Designing an antibody against a Clp1 N-terminal beta-sandwich domain

The target is a Clp1 N-terminal beta-sandwich domain-containing protein from Lichtheimiaceae.

Target sequence: MQTEASPSLGITSLDITRTVDLEPDHEFRFEVEFNKKVQIKLLKGTAEIFGTEIAVGVSYTFTGRKVAVYTWHGCALEISFFFQSFFLIT

Starting antibody Fv, numbered sequentially along each chain: VH: QVQLQQSGPELVKPGVSVKISCKASGYDFKIFETYWVKQRPGQGLEWIGWIWLYFNLRKYNEKFKGKATLTADTSSSTASMQLSSLTSEDSAVYFCARSDGNSLAYWGQGTSVTVSS VL: DIVLTQSPASLAVSLGQRATISCRASESLYDDGYNYLNWYQQKPGQPPKLLIYRASNLASGIPARFSGSGSRTDFTLTINPVEADDVATYYCQQGKKDPATFGSGTKLEIK

Computed backbone of the complex, before any changes:
Amino acid sequence: MQTEASPSLGITSLDITRTVDLEPDHEFRFEVEFNKKVQIKLLKGTAEIFGTEIAVGVSYTFTGRKVAVYTWHGCALEISFFFQSFFLIT
Amino acid sequence: QVQLQQSGPELVKPGVSVKISCKASGYDFKIFETYWVKQRPGQGLEWIGWIWLYFNLRKYNEKFKGKATLTADTSSSTASMQLSSLTSEDSAVYFCARSDGNSLAYWGQGTSVTVSS
Amino acid sequence: DIVLTQSPASLAVSLGQRATISCRASESLYDDGYNYLNWYQQKPGQPPKLLIYRASNLASGIPARFSGSGSRTDFTLTINPVEADDVATYYCQQGKKDPATFGSGTKLEIK
């Protein structure tokens, strides 16, 4: 790492939440880096993660891993993405 | 610095298709949603859809399903919108914008599409 | 779809005075502690520029003479004092529910 000049660094937190509908017999896949966090909440219908049925209204948090959400009968999911970014502070 | 650079103006005939590009720089393109917005003269702003590569998700305003197709390429950090079967109603300025899920702080410069006979 | 009704459609304000622009939503924009109503400024030939996010938060680089207030269905953008550079059209936009929707705009002019 170079140490010639050390500008001030700031942190920006980002929360993005979206609702997604999955059709019956569909799978939703993503990979979460170690410096990021994703929450999945089942809003309606049925779904499973790695073969385990998840509960309606409960948030499941993932970081540093691959995730697959599967639905036999269709579902609605809430997806929340949490991320911090760095920028120079004036 | 965050920038969204759109492709240049288009003058096209009715019935053809046009593809508008939006090249992103200064941020991790796949993390943020890219919104597309239409503005006709004397009309307000209309949301067309968004694309979110992190989850490989797209969503369209029902009004634009069948008209607009959203794609993106992570390797070039470019979002694209294809407008099909153009009519005079499609003449507008089209914007891309970066959304963080609740607001649009960064916008492209706009692409004017003119459909003329 | 959530309808945003802006008023007035246009206004003329003397330099140095206060301008007030209203935006009313057809349903509450409140969710989990936040009101998802944003304000934009647009000048001819330019893209919209974010002024206020989540009802009352000033966007980066925007002068403090811009402020936002309100909650749930009734929101206000205030410009005080108005300067010549503020001649533009102002839009509210809701980010609570897809499709995202915009108000019809308010054109600000200087008397």

Every structure and binding outcome here is a prediction, with no experimental measurement behind it.

The first variant makes the substitution heavy Ser99→Asp in CDR-H3. The starting design has no reliable placement on the target, so the serine has no contacts to describe. The predicted effect is inconsequential. The aspartate version also fails to settle anywhere, and the starting design stays.

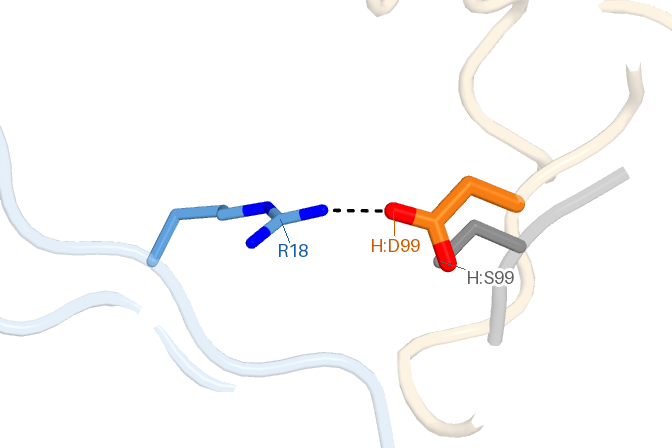
Heavy Ser99→Asp with target Arg18, showing the old side chain in gray, the new one in orange and the target in blue. These views use one predicted model apiece and draw its polar contacts as dashes; the text goes by what most predictions agree on, which may be fewer bonds.

Next comes heavy Ile31→Asp in CDR-H1, where the isoleucine likewise has no defined partners. Relative to the starting design, this greatly strengthens the predicted association. The antibody now docks, with Asp31 forming a salt bridge to target Lys36 and resting against target Phe81. That charge pair probably helps fix the orientation, despite the nearby negative charge of target Glu33. This becomes the best design so far.

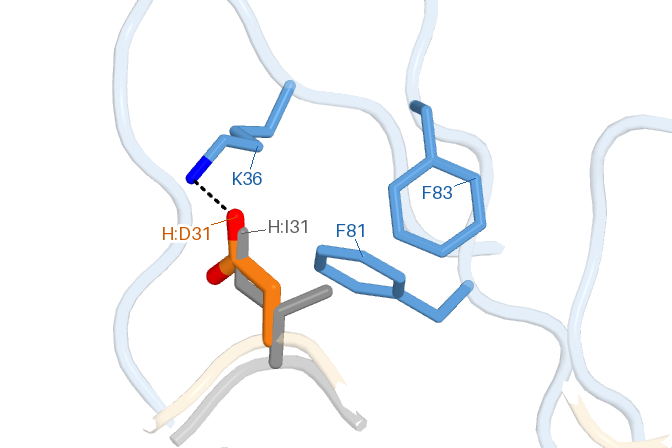
Heavy Ile31→Asp with target Lys36, Phe81 and Phe83.

Light Tyr30→Ile replaces a CDR-L1 residue that makes no lasting contact with the target. It has essentially no effect on predicted binding. The isoleucine finds no partner either, which likely explains the indifference, and the tyrosine stays.

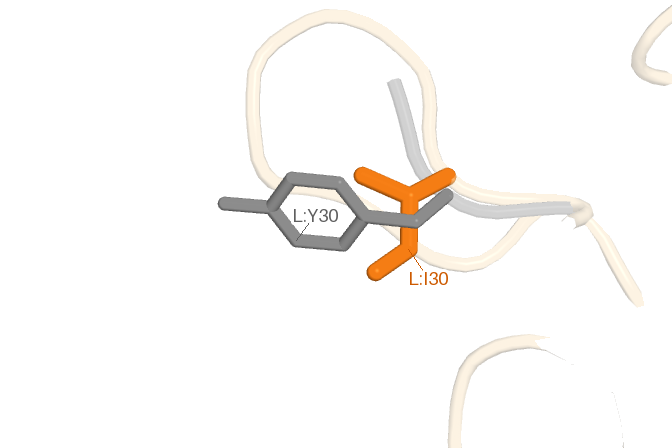
Light Tyr30→Ile, with the old binder overlaid on the new pose and no target residue near enough to draw.

Heavy Asp31→Tyr exchanges the aspartate that pairs with target Lys36 for an aromatic ring. The modelled grip loosens. Tyrosine hydrogen-bonds to target Glu33 and lies against it, Lys36, Phe81 and Phe83, while like-charge encounters involving heavy Asp28 and Lys30 disappear. These gains apparently cannot repay the lost salt bridge, so Asp31 stays.

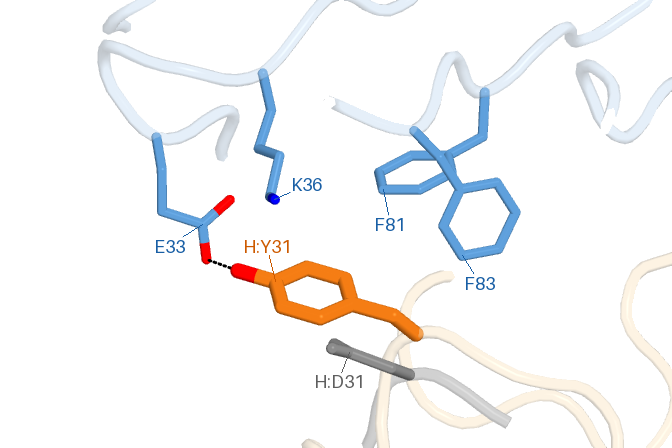
Heavy Asp31→Tyr with target Glu33, Lys36, Phe81 and Phe83.

In CDR-L3, light Asp98→Gln changes a residue that forms a salt bridge with target Arg18. The computed verdict is detrimental. Glutamine still touches the arginine, and the antibody shifts so that the backbone of heavy Gly101 hydrogen-bonds to it. Neutral contacts seem a poor substitute for the charge pair here, and the variant is dropped.

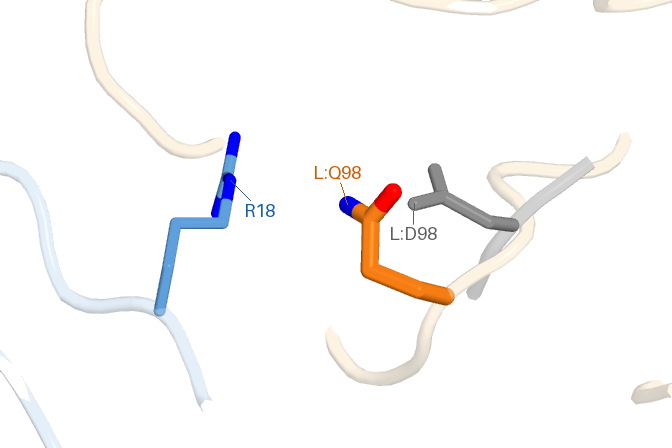
Light Asp98→Gln with target Arg18.

Light Asp98→Ile gives the same partner of target Arg18 a hydrophobic side chain. Compared with the best design so far, the predicted association is weaker. Isoleucine holds no persistent contact with the target. Both replacements remove the negative charge, which is the likeliest shared cause, and Asp98 is retained.

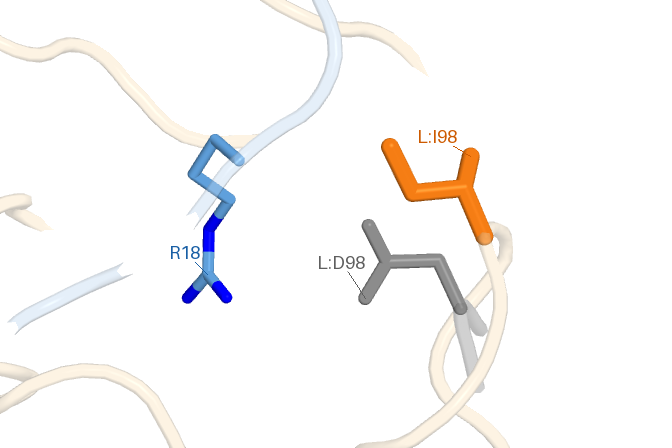
Light Asp98→Ile with target Arg18.

Heavy Asp31→Leu returns to the aspartate beside target Lys36 and Phe81. It sharply weakens predicted binding, and the antibody no longer has a dependable pose. Leucine thus behaves like the original isoleucine. The position appears to need a polar group, with tyrosine's hydroxyl serving partway and aspartate's charge serving best, so the aspartate remains.

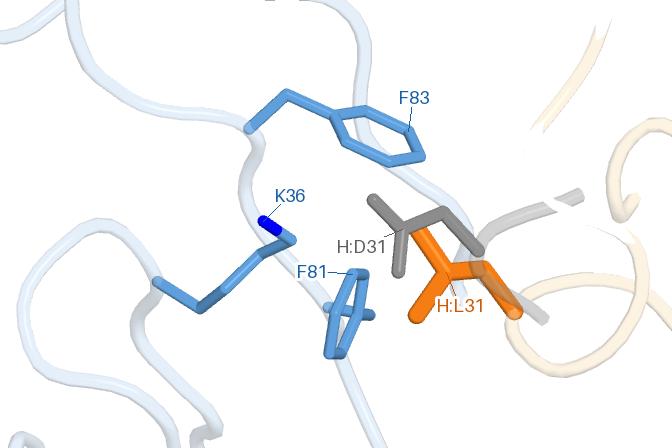
Heavy Asp31→Leu with target Lys36, Phe81 and Phe83.

Light Asp32→Lys reverses the charge of a CDR-L1 residue with no regular target partner. The modelled grip tightens. Lysine forms a salt bridge with target Glu78, presumably because it has both the reach and the complementary charge that aspartate lacks. The substitution joins heavy Asp31 in the best design so far.

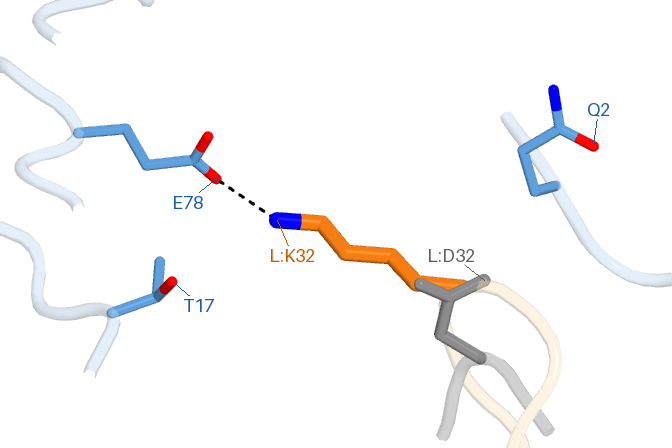
Light Asp32→Lys with target Gln2, Thr17 and Glu78.

Heavy Ser99→Asp is now tried in this docked design, where the serine just grazes target Ile16. The prediction finds it detrimental. Aspartate does gain a salt bridge with target Arg18, so the contacts alone do not explain the result. Stripping water from the new charge may cost more than the pairing returns. The serine stays.

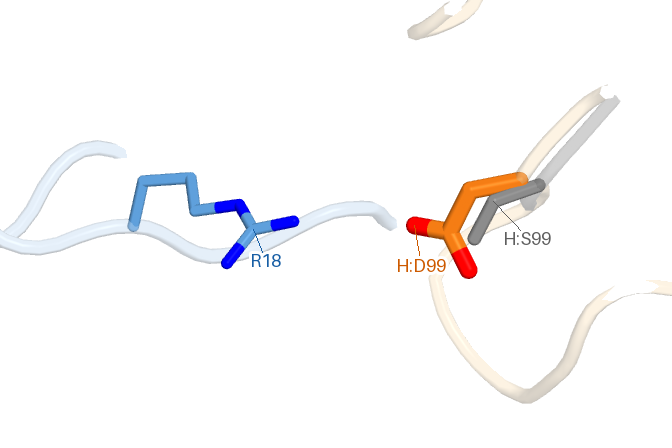
Heavy Ser99→Asp with target Arg18.

In CDR-H2, heavy Tyr54→Thr replaces a side chain that hydrogen-bonds to target Glu33 and the backbone of target Glu31, and leans on target Phe81. Against the best design so far, the computed association weakens. Threonine keeps the Phe81 contact but loses both hydrogen bonds, probably because it is too short to reach. Added packing between heavy Asp31 and target Lys36 does not compensate, and Tyr54 is kept.

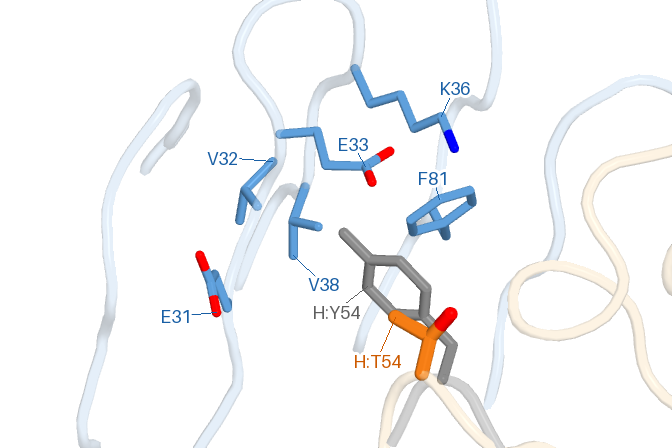
Heavy Tyr54→Thr with target Glu31, Val32, Glu33, Lys36, Val38 and Phe81.

Next door, heavy Phe55→Arg changes a ring that sits among target Phe28, Phe30, Val38, Ile79 and Phe81. Predicted binding falls steeply, and no convincing pose remains. This hydrophobic patch likely offers nothing to stabilize a buried positive charge. The variant is set aside.

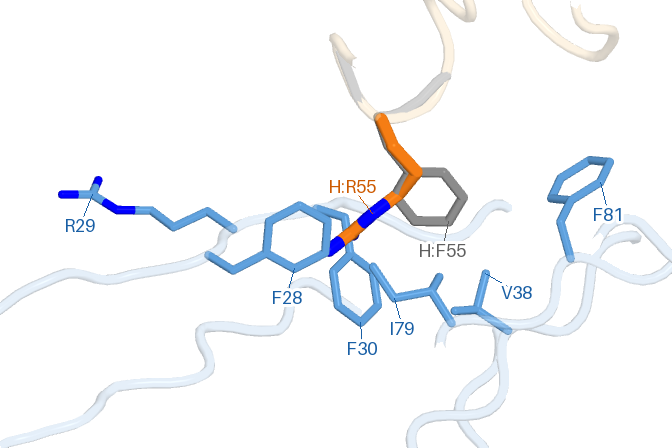
Heavy Phe55→Arg, overlaid on the earlier design's pose, with target Phe28, Arg29, Phe30, Val38, Ile79 and Phe81.

Heavy Ser103→Ala removes a hydroxyl from a CDR-H3 residue with no sustained target contact. The modelled grip becomes tighter. Alanine does not engage the target either, but the pose shifts. Heavy Asn102 now hydrogen-bonds to target Arg18, light Tyr53 meets target Leu14, and light Arg54 hydrogen-bonds to the backbone of target Asp15, while heavy Asp31 leaves target Phe81. The benefit looks indirect, perhaps arising from the loop's shape. Ala103 is carried forward.

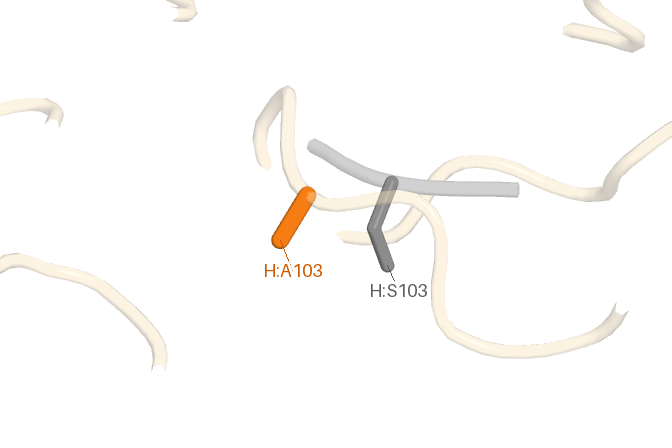
Heavy Ser103→Ala, with no target residue near enough to draw.

On this new background, heavy Ser99→Asp replaces a serine that now has no consistent target contact. The computed verdict is strongly detrimental. Aspartate again pairs with target Arg18, and heavy Asp31 regains target Phe81 and moves clear of target Glu33. However, heavy Asn102 loses its bond to Arg18, and light Tyr53 loses target Leu14. The arginine already has acidic partners in heavy Glu33 and light Asp98, so another may add little while disturbing its surroundings. Ser99 stays.

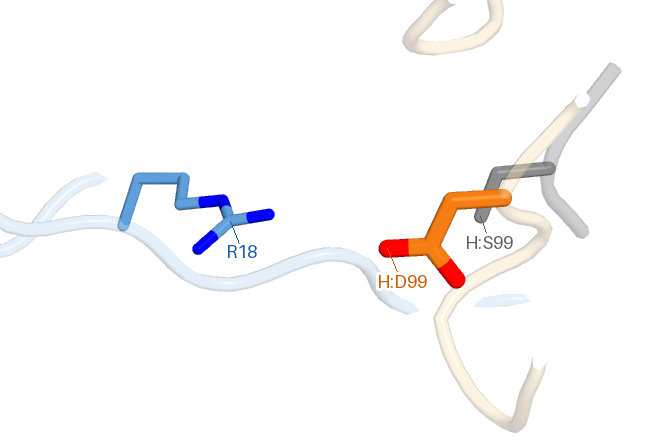
Heavy Ser99→Asp with target Arg18.

Heavy Leu57→Pro alters a CDR-H2 residue that rests on target Val20. Relative to the best design so far, the predicted association is much weaker, and the antibody loses its defined placement. Proline may both sacrifice the hydrophobic contact and distort the loop carrying heavy Tyr54 and Phe55. The leucine is retained.

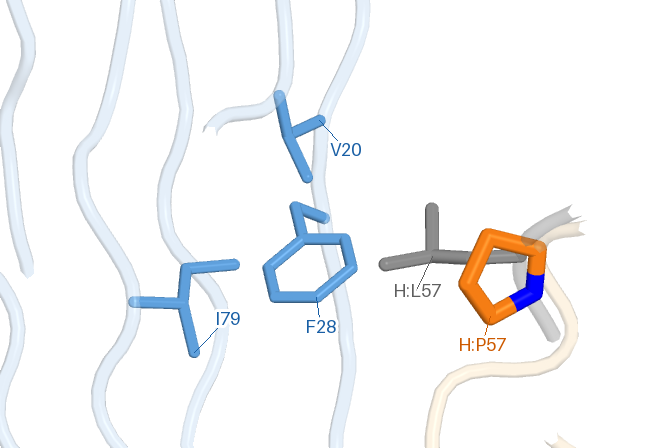
Heavy Leu57→Pro with target Val20, Phe28 and Ile79.

Heavy Glu33→Pro alters a CDR-H1 residue that touches target Ile16 and forms a salt bridge with target Arg18. It improves predicted binding. Proline keeps the Ile16 contact, while heavy Asp31, Tyr35 and Tyr54 gain packing against target Phe81, Arg18 and Val32, respectively. Arg18 loses its salt bridges to both heavy Glu33 and light Asp98, and light Arg54 loses its hydrogen bond to the backbone of target Asp15. A compact, rigid residue may allow a closer fit that outweighs those losses. The substitution is kept.

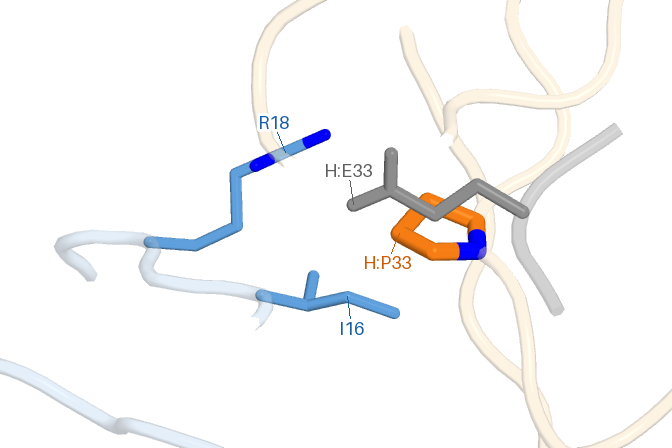
Heavy Glu33→Pro with target Ile16 and Arg18.

The best design overall is heavy Ile31→Asp + heavy Glu33→Pro + heavy Ser103→Ala + light Asp32→Lys. It has a confidently modelled interface and is predicted to bind far better than the start.

Final sequence: VH: QVQLQQSGPELVKPGVSVKISCKASGYDFKDFPTYWVKQRPGQGLEWIGWIWLYFNLRKYNEKFKGKATLTADTSSSTASMQLSSLTSEDSAVYFCARSDGNALAYWGQGTSVTVSS VL: DIVLTQSPASLAVSLGQRATISCRASESLYDKGYNYLNWYQQKPGQPPKLLIYRASNLASGIPARFSGSGSRTDFTLTINPVEADDVATYYCQQGKKDPATFGSGTKLEIK

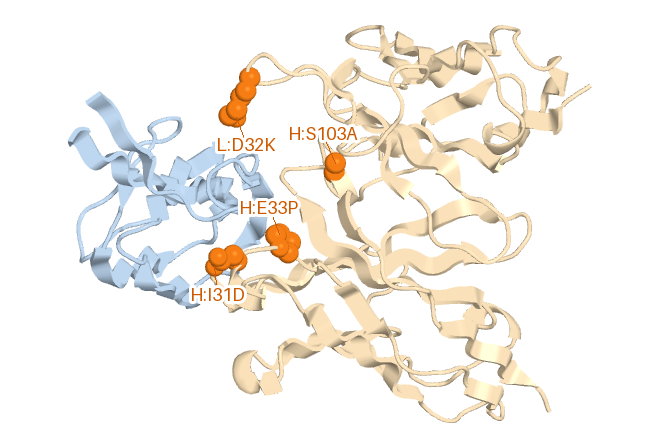
The final complex, with the target in pale blue, the binder in pale orange and the side chains that differ from the start as orange spheres.

The predictions favor a binder that covers this target's hydrophobic strands and meets the charges around them. CDR-H2 supplies the core, with the nonpolar ring of heavy Phe55 in the patch around target Phe28, Phe30 and Phe81, and heavy Leu57 on target Val20. Heavy Tyr54 adds the length and hydroxyl to hydrogen-bond at target Glu31 and Glu33. Around that core, the preferred residues are an acid at heavy 31 for target Lys36 and a lysine at light 32 for target Glu78. Compact side chains do well at heavy 33, where proline meets target Ile16, and at heavy 103, where alanine seems to act indirectly.

Target Arg18 ends up against heavy Tyr35, Trp50 and Trp52, which remain untested, with hydrogen bonds from heavy Tyr35, Ser99 and the Gly101 backbone. Aspartate is the best residue tried at light 98, although its salt bridge is absent from the final model. The predictions argue against an acid at heavy 99, a purely aliphatic side chain at heavy 31, a short one at heavy 54, a positive charge at heavy 55 and proline at heavy 57. A new salt bridge is favored only when the surrounding interface accommodates it.